The site on this DUF4145 domain-containing protein from Nostocales posed a problem of mixed chemistry. Its helices presented leucines, an isoleucine and aromatic rings alongside arginine and lysine, so a binder had to cover an oily surface while accommodating positive charges that prefer water.

Target sequence: MPKFWLYVYNNTLITNKCILPEASMPESLNFSFLAVHDTQLVRLGILAERYFVDDPNTCLIKLRQFGELLAQLAAANIGLYEVENEKQIDLLNRLRDRGLIKGEVDRLFHELRKIGNAATHELSGNHRTALSGLKYARVLGIWFHQVFTENPNFAPDPRRTFRLLLYFLSLIYLH

Starting minibinder, 69 residues: FFPKKKTRKQKLKAVKLLQESADIFQDAIAKGISEKEKAKLANEIKKRLIKEIGFTKDNADFFIELIDP

Predicted complex (target, then binder):
């Protein structure tokens, strides 16, 4: 990445009134609140964000893994028995049958399960899919946190956007 | 045929406009604008990006999607 875009990225953190100005920098404003549940969830979210610009296919893979882990953690929290090598669709059906996931949450889990299935051969077309997947993962993460900390009013600051402005800067540079 | 390269000054202008547009849009959302006002603001931003820095309609649409929380 050219030094100019690294400068803009760093200035956005420093001069754009970074909401988290102190020594403990969270690596993911969209996923860090999940650390109280499982650090691997946070790691998968961070990796998805880091891969988005330069490798959206890997971003999609991390998002699918995030959905799988989140469903497994949800199942463990409500005491579902473990099934070795269980397919994600079967796990999601068990969670729905138990009434834990329904409506929008059920739909988003299935969107993450299917993420990347249609993008097997088109490298450049996956940024829009990856952006949707990142947003779906954040919504599911918020839902998980609300349910399993009994805090239905939990809401992250909506002014936190994914730090993906570098993708558009790359497009400007190519012009 | 390749597009004409932008100068350093043009690139800096484009970056500034993108940052300002993101700030305006996200601040409005945080203040609780209606969906109608949000759509109107998004259209105004996209028109400006197309006119002033030469975005395509598709790139302007994707930029709005990117900055929408």
């Amino acid at each position: 990445m050219p030094k100019f875009w690294l400068y803009v990225y760093n200035n956005t953190l420093i001069t754009n009134k970074c909401i988290l100005p102190e020594a403990s920098m969270p690596e993911s404003l969209n996923f860090s609140f999940l650390a109280v549940h499982d650090t691997q969830l946070v790691r998968l979210g961070i990796l998805a964000e880091r891969y988005f610009v330069d490798d959206p296919n890997t971003c999609l893979i991390k998002l699918r893994q995030f959905g799988e882990l989140l469903a497994q953690l949800a199942a463990a929290n409500i005491g579902l028995y473990e099934v070795e090598n269980e397919k994600q669709i079967d796990l999601l059906n068990r969670l729905r049958d138990r009434g834990l996931i329904k409506g929008e949450v059920d739909r988003l889990f299935h969107e993450l399960r299917k993420i990347g299935n249609a993008a097997t051969h088109e490298l450049s077309g996956n940024h829009r899919t990856a952006l949707s997947g990142l947003k779906y993962a954040r919504v599911l993460g918020i839902w998980f946190h609300q349910v399993f900390t009994e805090n239905p009013n939990f809401a992250p600051d909506p002014r936190r956007t994914f730090r993906l402005l570098l993708y558009f800067l790359s497009l400007i540079y190519l012009h | 045929f390749f597009p004409k390269k932008k100068t350093r000054k043009q690139k800096l202008k484009a970056v500034k406009l993108l940052q300002e547009s993101a700030d305006i849009f996200q601040d409005a959302i945080a203040k609780g604008i209606s969906e109608k006002e949000k759509a109107k603001l998004a259209n105004e931003i996209k028109k400006r990006l197309i006119k002033e820095i030469g975005f395509t309609k598709d790139n302007a649409d994707f930029f709005i999607e990117l900055i929408d929380p």

Every structure and every effect on binding described here came from a computational prediction, and none was measured. Each trial altered the reference, meaning the best design up to that point. Target residues are identified as such, and all others belong to the binder.

## Trial 1: Lys4Arg, Gln26Ala, Ala30Arg, Glu65Ser

Together, Lys4Arg, Gln26Ala, Ala30Arg and Glu65Ser were predicted to be neutral. In helix 1, position 26 exchanged a hydrogen bond to target Thr161 for packing against target Pro158 and Phe162, while Arg30 paired with target Asp157 but approached the like charge of target Arg159. In helix 3, Ser65 gave up the salt bridge to target Arg128, and Asp58 formed one as the binder shifted. Loop position 4 had no lasting contact either way. Gains and losses may have cancelled, and the starting design remained the reference.

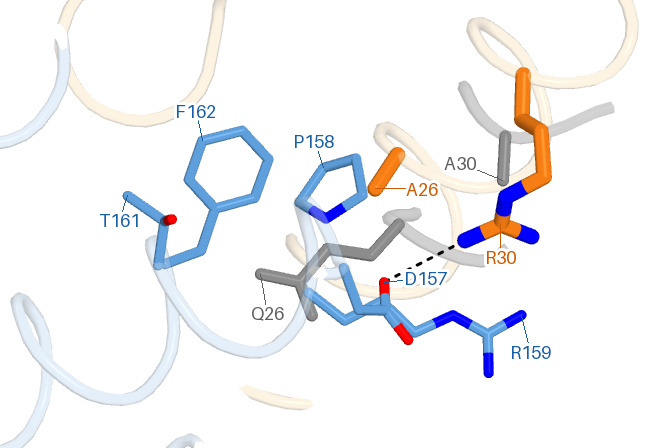
Gln26Ala and Ala30Arg with target Asp157, Arg159, Thr161 and Phe162, showing old side chains in gray, new ones in orange and target residues in blue. Dashes in these pictures mark polar contacts in a single prediction; the text counts only contacts that most of the models share.

## Trial 2: Asp23Asn

Asp23Asn, in helix 1, was expected to neither help nor hurt. The aspartate had no steady partner, whereas the uncharged amide lay against target Phe162 in a shifted pose. The added contact brought no clear advantage, and the substitution was dropped.

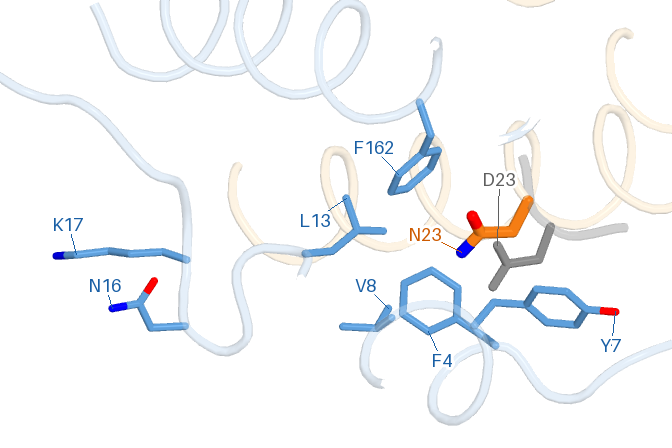
Asp23Asn with target residues including Phe4, Tyr7 and Phe162.

## Trial 3: Asp23Asn, Gln26Asp, Glu65Val, Pro69Val

The calculation disfavored Asp23Asn combined with Gln26Asp, Glu65Val and Pro69Val, so the reference stood. The variant could not be placed reliably, leaving its contacts unknown. Valine could not reproduce the salt bridge from Glu65 to target Arg128, and the contacts of Gln26 with target Thr161 and of terminal Pro69 with target Pro158 were also at risk. No single substitution could be blamed.

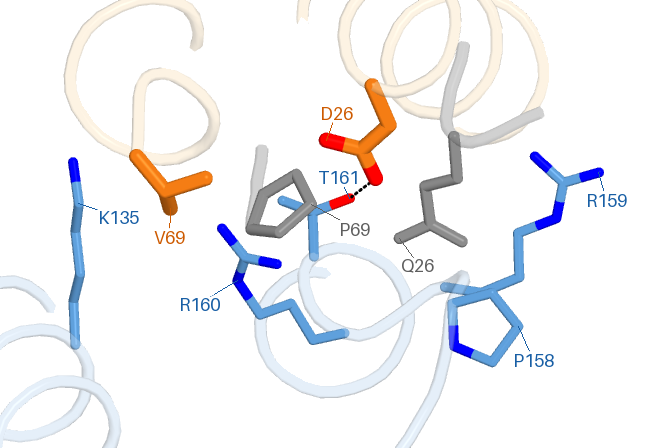
Gln26Asp and Pro69Val with target Lys135, Pro158 and Thr161.

## Trial 4: Asp27Trp, Phe62Glu

Asp27Trp with Phe62Glu was predicted to be deleterious and was discarded. No trustworthy pose emerged. In the reference, Asp27 of helix 1 only grazed target Arg159, while Phe62 of helix 3 rested against target Arg128, Leu131 and Phe168. A carboxylate would plausibly be costly to bury there, although the two substitutions were not separated.

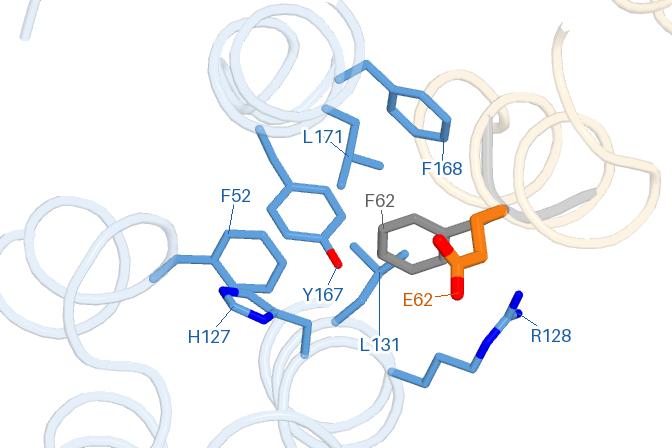
Phe62Glu, overlaid on the earlier design's pose, with target Arg128, Leu131 and Phe168.

## Trial 5: Phe2Leu, Glu65Trp

Phe2Leu with Glu65Trp was predicted to be strongly beneficial and became the reference. Trp65 surrendered the salt bridge to target Arg128 but packed against target Ser132, Lys135 and Tyr136, keeping the backbone hydrogen bond to that lysine. A broad indole can cover both an aromatic neighbor and a lysine's hydrocarbon stem, which may explain the fit.

In the N-terminal loop, Leu2 reached target Ile172, where Phe2 had held no stable contact. The binder also shifted, bringing Phe1, Arg8 and Val15 to target Leu171, Tyr173 and Ile172, respectively, while Leu66 left target Leu165. The credit belonged to the pair.

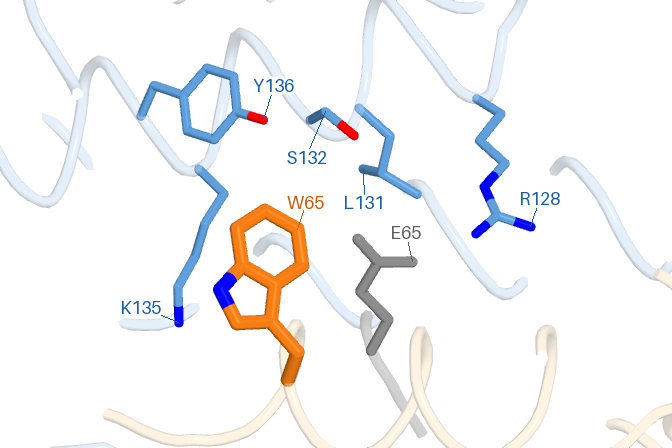
Glu65Trp with target Arg128, Ser132, Lys135 and Tyr136.

## Trial 6: Lys5Tyr, Arg8Gln, Leu12Ile, Gln19Lys

The set Lys5Tyr, Arg8Gln, Leu12Ile and Gln19Lys was expected to help, and all four were carried forward. Tyr5 gave a previously unengaged loop position a contact with target Ile172. Lys11 also gained that residue as Phe1 and Phe55 lost it, and Leu2 settled against target Phe168 and Leu171.

The substituted helix 1 positions loosened: Gln8 lost the hydrogen bond to target Tyr173, Ile12 lost a marginal touch on target Tyr7, and Lys19 merely brushed target Leu169. Better loop packing may have outweighed these losses.

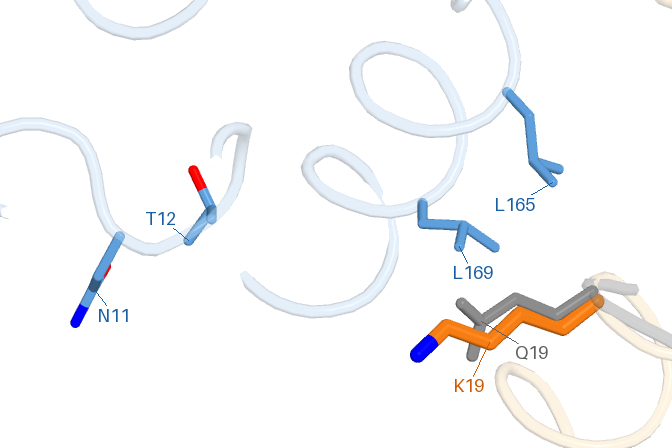
Gln19Lys with target Leu165 and Leu169.

## Trial 7: Phe62Asp, Trp65Glu

Phe62Asp plus Trp65Glu was heavily disfavored by the calculation and was not kept. The binder had no dependable placement. Both rings had covered the target helix spanning Arg128 to Tyr136, and acids apparently could not replace that packing despite the positive charges nearby.

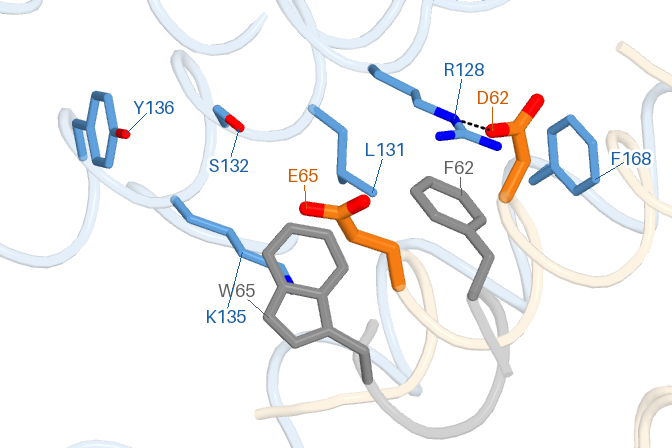
Phe62Asp and Trp65Glu with target Arg128, Leu131, Lys135, Tyr136 and Phe168.

## Trial 8: Leu66Met

Leu66Met, in helix 3, was predicted to be harmful, so leucine stayed. It had nestled against target Leu131, Leu164 and Phe168. Methionine kept the first but traded the others for target Lys135 and Phe162, suggesting that a branched side chain fitted this nonpolar patch better than a flexible, linear one.

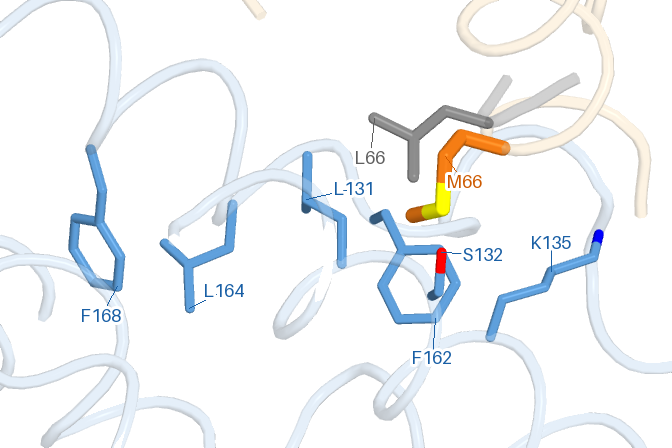
Leu66Met with target Leu131, Lys135, Phe162, Leu164 and Phe168.

## Trial 9: Phe55Trp

Phe55Trp, in the loop before helix 3, was expected to hurt and was set aside. Either ring lay against target Phe168, so the contacts did not explain the difference.

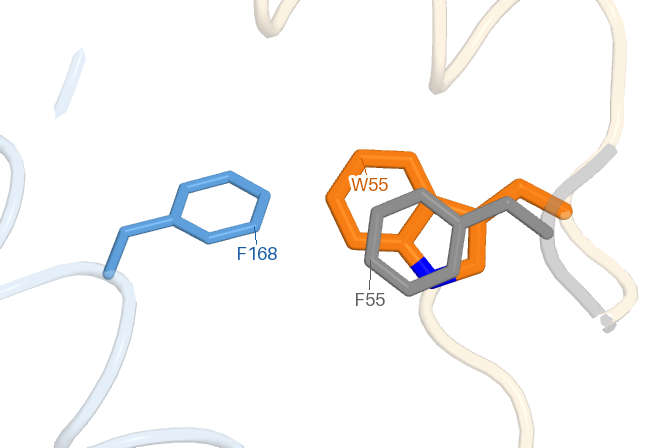
Phe55Trp with target Phe168.

## Trial 10: Trp65Met

On its own, Trp65Met was predicted to be severely deleterious. Methionine retained packing with target Ser132 and the backbone hydrogen bond, but no longer covered target Lys135 or Tyr136. The binder moved, separating Lys11 and Val15 from target Ile172, and Ala22 from target Leu165. Hydrophobicity alone thus seemed insufficient, and the indole, which was retained, probably helped seat the whole binder.

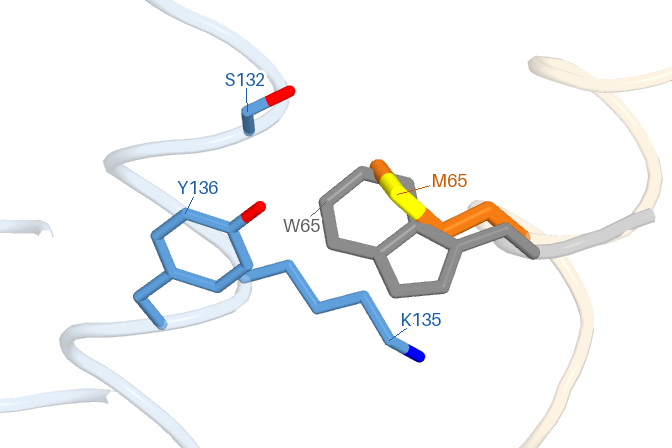
Trp65Met with target Ser132, Lys135 and Tyr136.

## Trial 11: Tyr5Phe

Tyr5Phe was predicted to be harmless but offered no clear gain, leaving the reference unchanged. Both rings leaned on target Ile172, which suggested that the hydroxyl was dispensable.

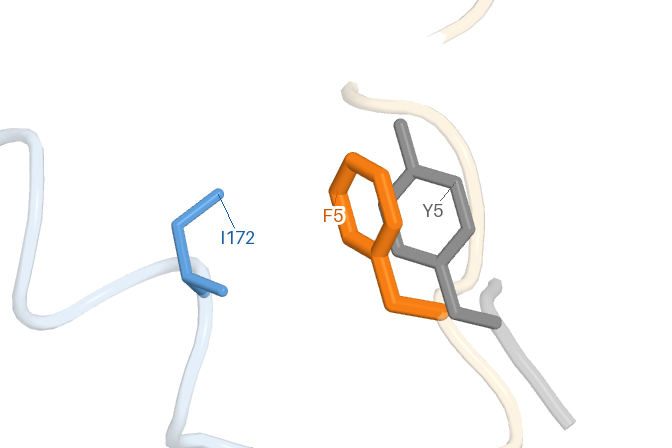
Tyr5Phe with target Ile172.

## Trial 12: Asp23Lys

The calculation favored the charge reversal Asp23Lys, which entered the reference. Neither side chain had a persistent target partner, so direct contacts offered no explanation. Longer-range electrostatics or lysine's greater helix propensity could have contributed. Either would fit the neutral result for asparagine, which is uncharged and, like aspartate, a poor helix former.

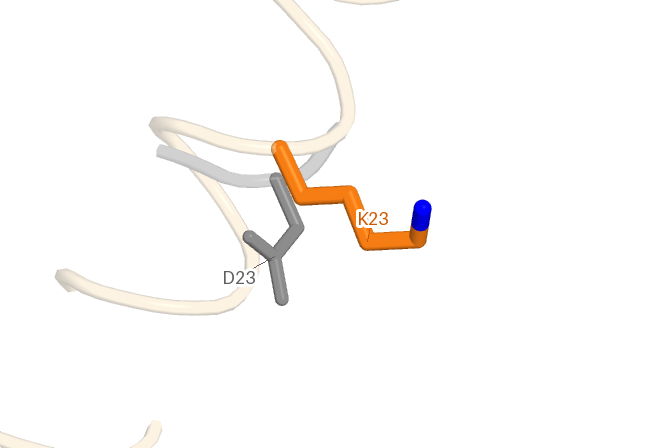
Asp23Lys, with no target residue near enough to be drawn.

## Trial 13: Phe55Glu, Phe63Gly

Phe55Glu with Phe63Gly was expected to hurt greatly and was rejected. Glu55 scarcely reached target Phe168, and Gly63 lost the ring's packing against target Leu165 and Phe168. Lys11, Leu18 and Ala22 also lost contacts, although Asn59 gained a hydrogen bond to target Arg128. Uncovering nonpolar surface was a likely cost, and glycine may also have destabilized helix 3, but the two substitutions' shares were unresolved.

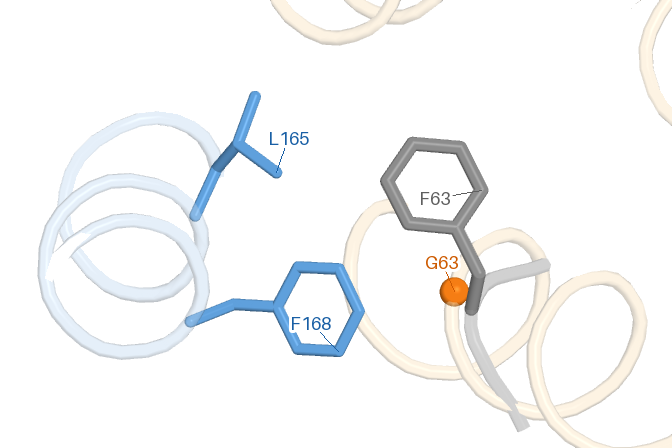
Phe63Gly with target Leu165 and Phe168.

## Trial 14: Phe62His

Phe62His was predicted to be very harmful, and phenylalanine was retained. Histidine still met target Arg128 and added a hydrogen bond to target Ser132, but lost target Leu131 and Phe168. Hydrogen bonds from Lys11 to target His175 and from the Leu66 backbone to target Lys135 also disappeared. Consistent with both acidic variants, this position appeared to need a nonpolar ring.

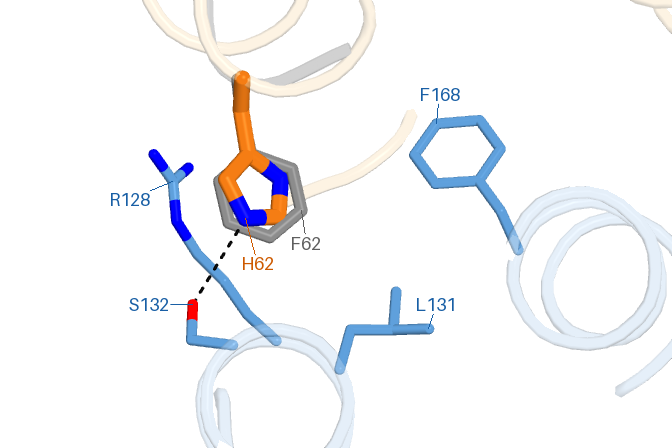
Phe62His with target Arg128, Leu131, Ser132 and Phe168.

## Trial 15: Lys19Leu, Trp65Lys

Lys19Leu with Trp65Lys was strongly disfavored by the calculation, and neither was adopted. Leu19 packed against target Leu165 as well as Leu169, but Lys65 preserved only the backbone hydrogen bond to target Lys135. The pose changed, taking Val15 and Leu18 off target Ile172. The resemblance to Trp65Met pointed to the missing indole, while the effect of Leu19 alone remained unknown.

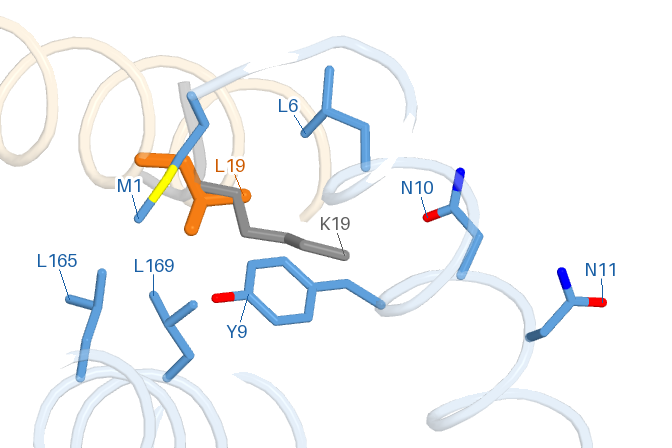
Lys19Leu with target residues including Leu165 and Leu169.

## The resulting design

The best design was that of trial 12, carrying Phe2Leu, Lys5Tyr, Arg8Gln, Leu12Ile, Gln19Lys, Asp23Lys and Glu65Trp. Its interface was modelled with confidence, and it was predicted to bind far better than the start.

Final sequence: FLPKYKTQKQKIKAVKLLKESAKIFQDAIAKGISEKEKAKLANEIKKRLIKEIGFTKDNADFFIWLIDP

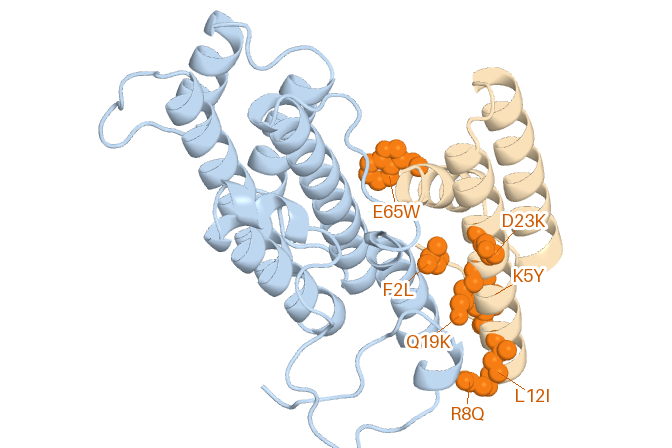
The final complex, with the target in pale blue, the binder in pale orange and side chains that differ from the start as orange spheres.

The predictions favored broad, well-shaped nonpolar packing from helix 3: tryptophan at 65 against target Ser132, Lys135 and Tyr136, with phenylalanine at 62 and leucine at 66 against target Leu131 and Phe168. Phe55 and Phe63 completed the cover of target Phe168. Val15, Leu18 and Ala22 lined target Leu165, Leu169 and Ile172, though they were never varied. Either tyrosine or phenylalanine served at 5, and lysine was preferred to aspartate at 23.

The calculations argued against polar or acidic residues at 62, flexible or charged replacements for Trp65, methionine at 66, a larger ring at 55, and removing the rings at 55 and 63 together. Despite the target's nearby arginine and lysine, neither added acids nor new hydrogen bonds were predicted to make up for lost aromatic packing.